Editing a minibinder against a DMP19 C-terminal domain-containing protein

The target was a DNA mimic protein DMP19 C-terminal domain-containing protein from Planctomycetia.

Target sequence: MPTETEVFDRIDSVIEPFDSYKRALEDLREIPPGFAYCFAIHYVHADIFNGGISQLHGNSSWCLILDAIDGAKAANVPAVAQVLREIVYYYHAKGRSKLKRRIPDGYFDDMPSDWDKSLETLEDDYFALESDIENLIPTLCEKHESLFQPSA

Starting binder: MYTDKEKKELLFEAYEKAKEEYSKKYPGKNMTVENIDMYDDEEENVLVVIFGVDVSDDDIIEYEYDFPED

The two are predicted to dock like this:
């Protein structure tokens, strides 16, 4: 079973030099998926912890959230996967449910005033699960070793 | 029209389908989603979900799923 240190040492060796979260994910696609899950969980949590859900957009780390969802599912922690899914759906609220045109996601500078209230509710839900979120990476390393192994 | 709860469920149902299709074409690789688009198409009476997926440096493919609205 890999240790967390071994996992993040391997991640660092693959993504060095760091350019962007999107590029890091592209590089991590070349090794077993557990590494991308741990990378995504770590940085999504760091951004939400430091600046709330909106920080995902501010730091361009929002592209990691689908891998964080997949990691939470792989860890068999469905409550965390569910709150992260709600965050993904929330990011599509402006312009995505409208029938007249496609609008790119992630454009939040002009969000309606009720955006802040919904975001606070989602942040409360996220932080209610903080202990489970912080245990995701240890759980993946200790109980899901196959996610860090090449397929046969 | 689907409710917000139903749209959320369909979005992630479509995501799982896209991962499955991707894994058949690119075995052993995780799917990198570039963008997500979801909208009601009133002319076709469907909810449309589209995942733009990176397959190489500047090459993106789309996985589209239509869900009947009745």
């Amino acid at each position: 079973m890999p240790t967390e240190t071994e996992v993040f040492d391997r991640i660092d060796s693959v993504i060095e030099p760091f350019d962007s979260y999107k590029r890091a994910l592209e590089d991590l696609r070349e090794i077993p998926p557990g590494f991308a899950y741990c990378f995504a969980i770590h940085y999504v949590h760091a951004d939400i912890f430091n600046g709330g859900i909106s920080q995902l957009h501010g730091n361009s780390s929002w592209c990691l959230i689908l891998d964080a969802i997949d990691g939470a599912k792989a860890a068999n922690v469905p409550a965390v996967a569910q709150v992260l899914r709600e965050i993904v759906y929330y990011y599509h609220a402006k312009g995505r449910s409208k029938l007249k045109r496609r609008i790119p996601d992630g454009y939040f500078d002009d969000m309606p005033s009720d955006w802040d209230k919904s975001l606070e509710t989602l942040e409360d839900d996220y932080f209610a699960l903080e202990s489970d979120i912080e245990n995701l990476i240890p759980t993946l390393c200790e109980k899901h070793e196959s996610l860090f192994q090449p397929s046969a | 029209m689907y409710t917000d709860k139903e749209k959320k469920e369909l979005l992630f149902e479509a995501y799982e389908k896209a991962k499955e299709e991707y894994s058949k074409k690119y075995p052993g690789k995780n799917m990198t989603v570039e963008n997500i688009d979801m909208y009601d198409d009133e002319e076709e009476n469907v909810l449309v979900v589209i995942f733009g997926v990176d397959v190489s440096d500047d090459d993106i493919i789309e996985y589209e799923y239509d869900f009947p609205e009745d």

All structures and binding outcomes here were computed predictions, not measurements.

The first mutant was I36→T, in the binder's first strand, where isoleucine lay against target H92. It ranked far worse than the start. No reliable pose emerged, perhaps because the smaller, polar threonine covered the histidine ring poorly.

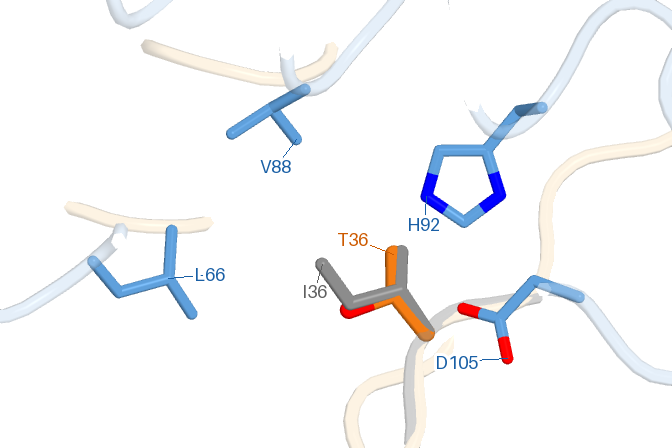
I36→T overlaid on the earlier pose near target L66, V88 and H92, with the old side chain gray, the new one orange and target residues blue. These views use one predicted model apiece and draw its polar contacts as dashes; the text counts only contacts that most of the models share.

K19→R changed a lysine in the binder's first helix that formed a salt bridge with target D70, close to the like-charged K73. The mutant ranked far worse and could not be docked with confidence. Since the charge was preserved, arginine's bulkier tip may have been the problem.

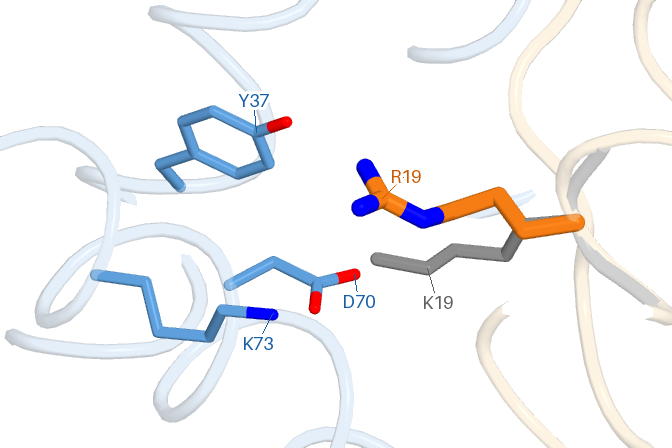
K19→R overlaid on the earlier pose near target D70 and K73.

M38→D replaced a first-strand methionine resting on target Y89. This too ranked far worse. The placement became uncertain, plausibly because a carboxylate is costly to bury against an aromatic ring.

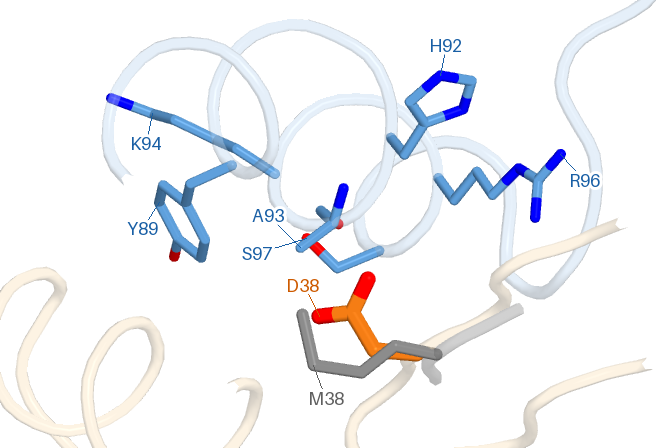
M38→D with target Y89, H92 and A93.

M38→I altered the same methionine beside target Y89. It ranked better and became the best design so far. Isoleucine packed against target H92 and A93, while binder F12 gained contact with target L66. A branched hydrophobic residue, well suited to strands, probably fitted this patch more snugly.

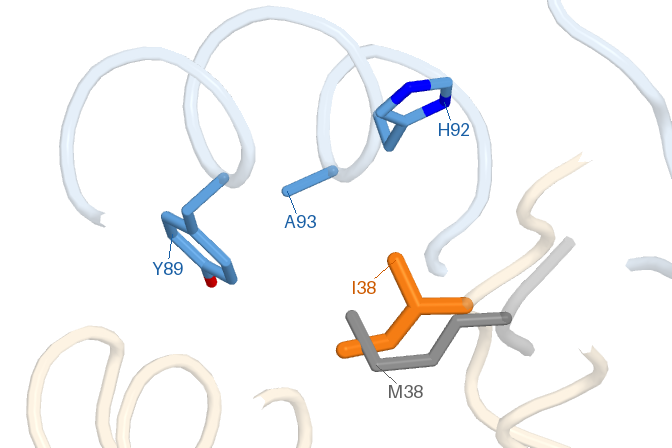
M38→I with target Y89, H92 and A93.

On that background, D40→Y changed a first-strand aspartate with no lasting target contact. A worse ranking followed. Tyrosine found no steady partner either, and binder F12 lost target L66, suggesting an indirect effect.

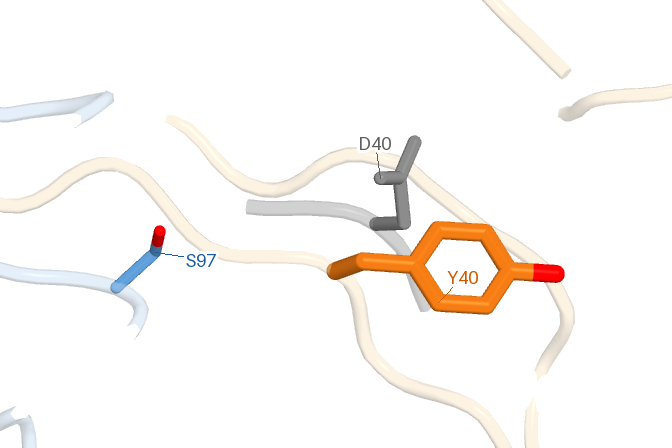
D40→Y with target S97.

M31→Q + I36→V paired a loop edit with a strand edit. The backbone of M31 had hydrogen-bonded to target R29, while I36 touched target L66 and H92 and made a backbone hydrogen bond to the latter. The pair ranked far worse, with no dependable pose. Shortening residue 36 may have loosened the packing, but the two edits were not separated.

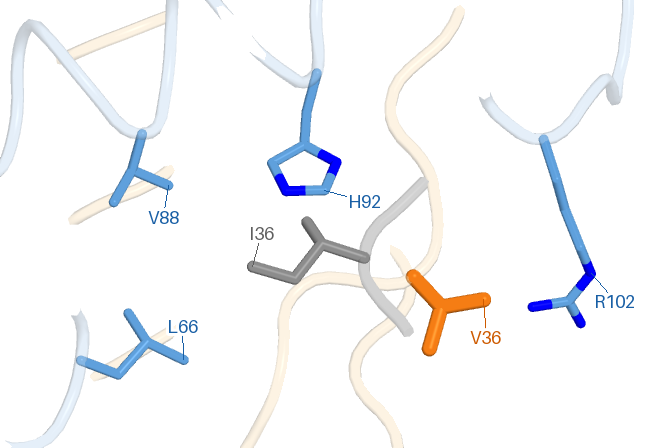
I36→V overlaid on the earlier pose near target L66, V88 and H92.

In K8→L + D54→S, the first-helix lysine had touched target E86 and Y89, forming a salt bridge with E86. The second-strand aspartate had paired with target K22 but sat near the acidic E26. This mutant ranked far better, and both edits were carried forward. The pose shifted: L8 lay against target R85, E86 and Y89, and S54 hydrogen-bonded to target E26. Binder T32 reached target L25, while binder D37 lost its salt bridge to target R96. Added nonpolar packing and relief of charge repulsion could each have helped, so neither edit could be credited alone.

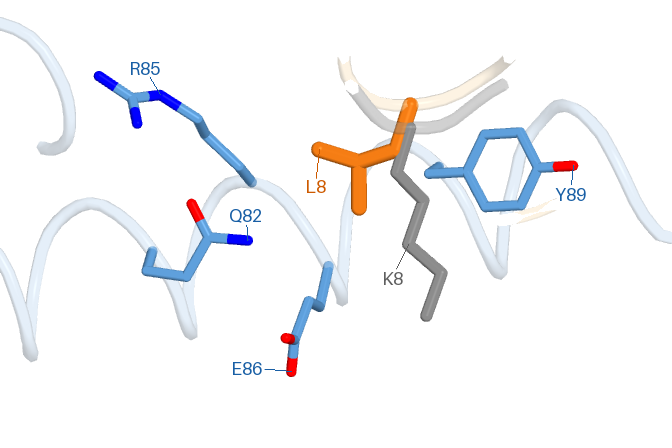
K8→L with target R85, E86 and Y89.

N30→Y replaced a loop asparagine that leaned on target R29 and hydrogen-bonded to it through the backbone. It ranked worse than the best design so far. Tyrosine still touched R29, but the hydrogen bond disappeared, as did binder T32's contact with target L25. The ring may have displaced the loop.

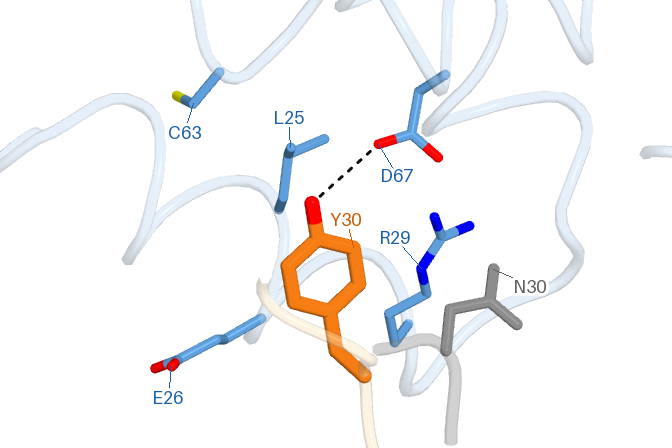
N30→Y near target L25, E26 and R29, with the old binder overlaid on the new pose.

K7→H edited a first-helix lysine lying against target Y89. The ranking worsened. Histidine kept that contact and added a hydrogen bond to Y89, so the contacts did not account for the decline.

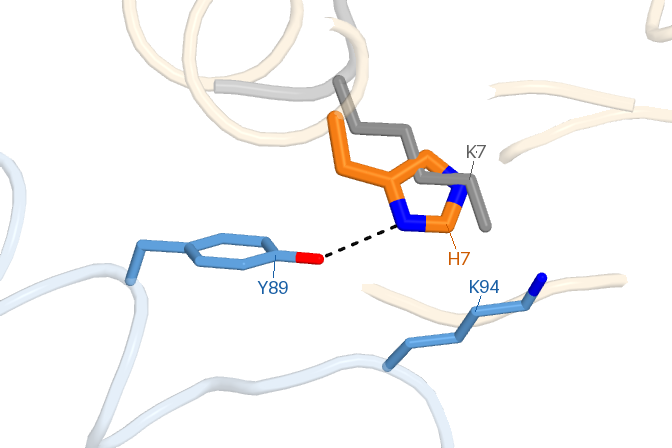
K7→H with target Y89 and K94.

I36→Y returned to the strand isoleucine, which held target H92 through packing and a backbone hydrogen bond. This mutant ranked worse. Tyrosine touched target L66, V88 and H92, and the backbone bond moved to target R96. As the pose shifted, binder K19 and S54 came to rest on target D70 and E26, respectively. Despite the added contacts, the ring was probably too large for the original fit.

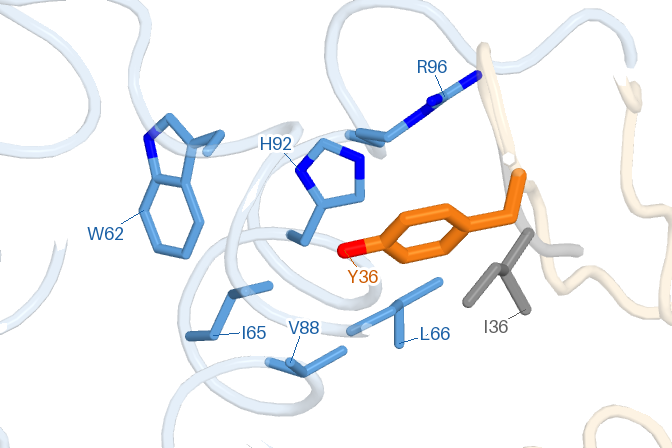
I36→Y with target L66, V88, H92 and R96.

F12→Q changed the first-helix phenylalanine nestled among target L66, I69, R85 and V88. It ranked far worse. No convincing complex was predicted, likely because a polar amide could not replace the ring in this largely hydrophobic pocket.

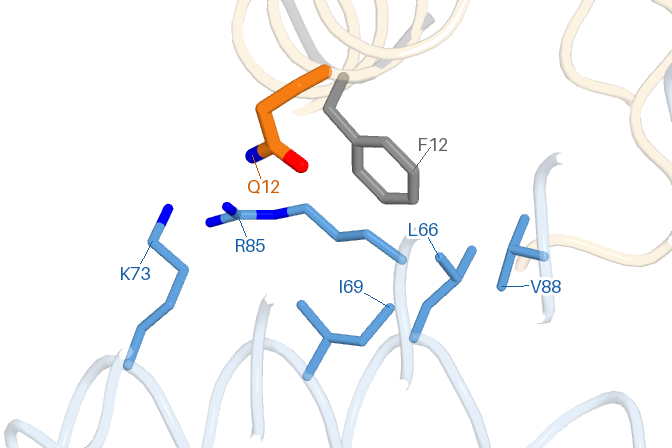
F12→Q overlaid on the earlier pose near target L66, I69, R85 and V88.

V33→I enlarged a loop valine touching target L66. The result ranked worse. Isoleucine stayed on L66 and binder L8 reached target W115, but binder T32 lost target L25. The larger branched side chain may have nudged the loop aside.

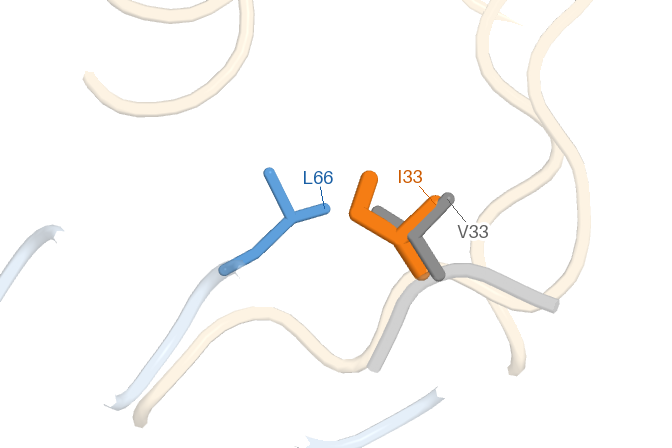
V33→I with target L66.

D4→L + I38→Y combined helix and strand edits. D4 had packed against and hydrogen-bonded to target Y89 and formed a salt bridge with target K94, while I38 touched target Y89, H92 and A93. Together they ranked far worse and left the pose unresolved. Lost polar bonds at position 4, crowding at 38, or both could have been responsible.

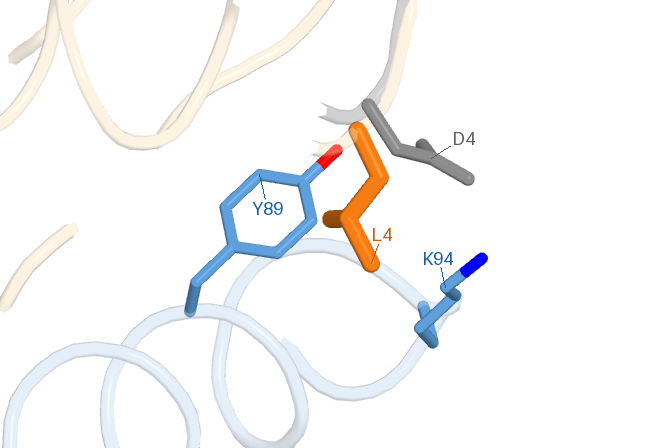
D4→L overlaid on the earlier pose near target Y89 and K94.

T32→V swapped the hydroxyl for a methyl group on a loop threonine touching target L25. It ranked better and became the best design so far. Valine contacted target L25 and E26. Nearby, binder K29 settled against target E30, and binder N30 gained hydrogen bonds to the backbone of target L28 and R29. A nonpolar residue of the same shape apparently seated the loop more closely.

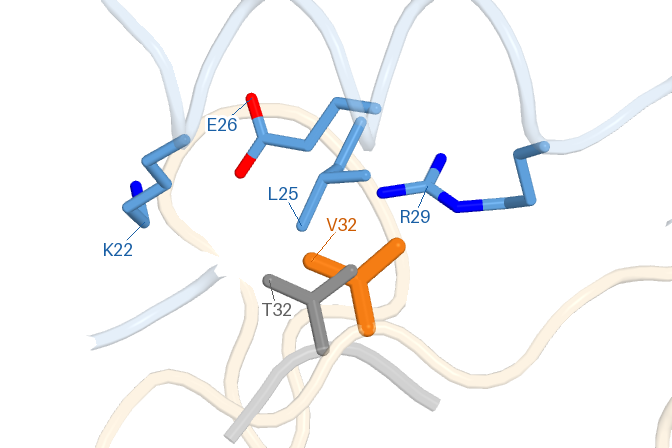
T32→V with target L25, E26 and R29.

V33→Q + I38→V changed the loop valine on target L66 and the strand isoleucine on target H92 and A93. The pair ranked about the same and was not kept. Q33 still reached L66, V38 retained only A93, and binder V55 lost a backbone hydrogen bond to target R29. Both edits may have been mild, or their effects may have cancelled.

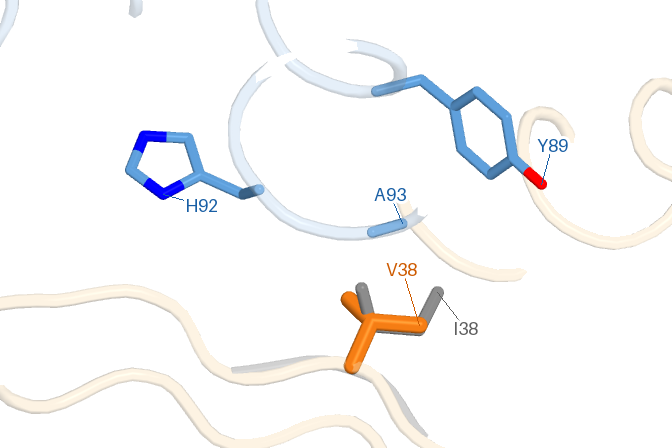
I38→V with target Y89, H92 and A93.

K29→R replaced a loop lysine that lay against target E30 in a salt bridge. The ranking was essentially unchanged, and lysine stayed. Arginine preserved those interactions and also touched target R29, where like-charge repulsion may have offset the extra packing.

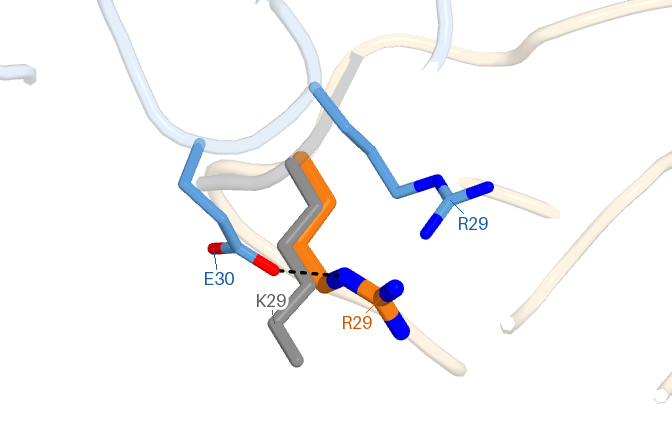
K29→R with target R29 and E30.

K19→I removed the helix lysine's charge, which had paired with target D70 near target K73. It ranked level with the best design so far and was not adopted. Isoleucine only grazed D70. Losing the attraction to D70 may have been balanced by losing the repulsion from K73.

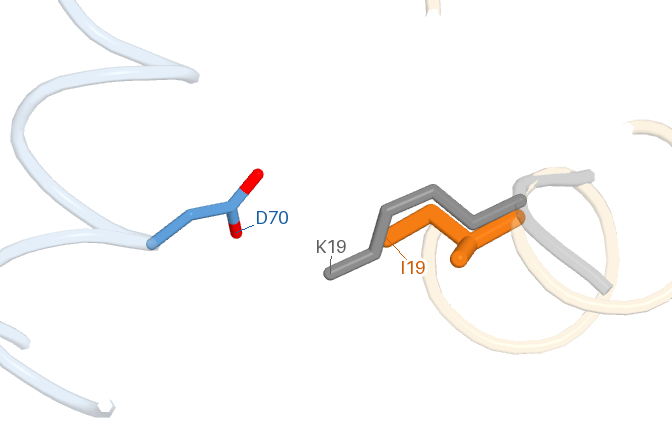
K19→I with target D70.

The best design overall carried K8→L + T32→V + M38→I + D54→S. It ranked far better than the start and had a confidently predicted interface.

Final binder: MYTDKEKLELLFEAYEKAKEEYSKKYPGKNMVVENIDIYDDEEENVLVVIFGVSVSDDDIIEYEYDFPED

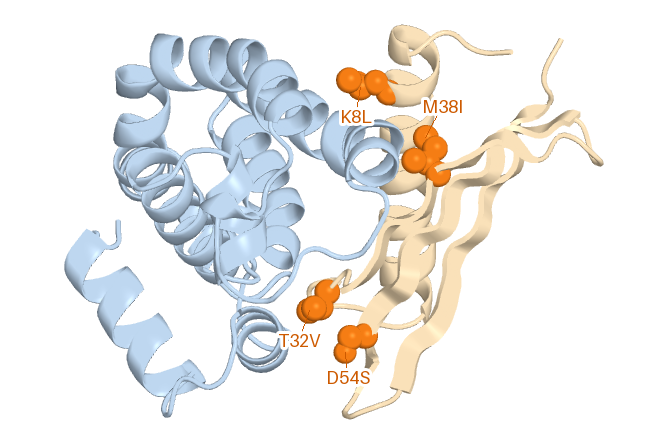
The whole final complex, with the target pale blue, the binder pale orange and side chains that differ from the start as orange spheres.

The predictions favored well-fitted hydrophobic side chains at the heart of the interface: binder F12 among target L66, I69, R85 and V88, isoleucine at binder 36 against target L66 and H92, and isoleucine at 38 against target H92 and A93. Binder D4, K7, L8 and L11 surrounded target Y89, and binder Y15 rested on target L66 and D70. In the binder's loop, the predictions favored valine at 32 against target L25, with N30 bonding to the target backbone. Small, neutral S54 appeared to suit target E26, though it was tested only alongside L8.

They argued against glutamine at binder 12, threonine at 36, aspartate at 38, tyrosine at 30, 36 or 40, histidine at 7, isoleucine at 33 and arginine at 19. The salt bridge from position 19 seemed dispensable, and extra contacts alone did not ensure stronger predicted binding.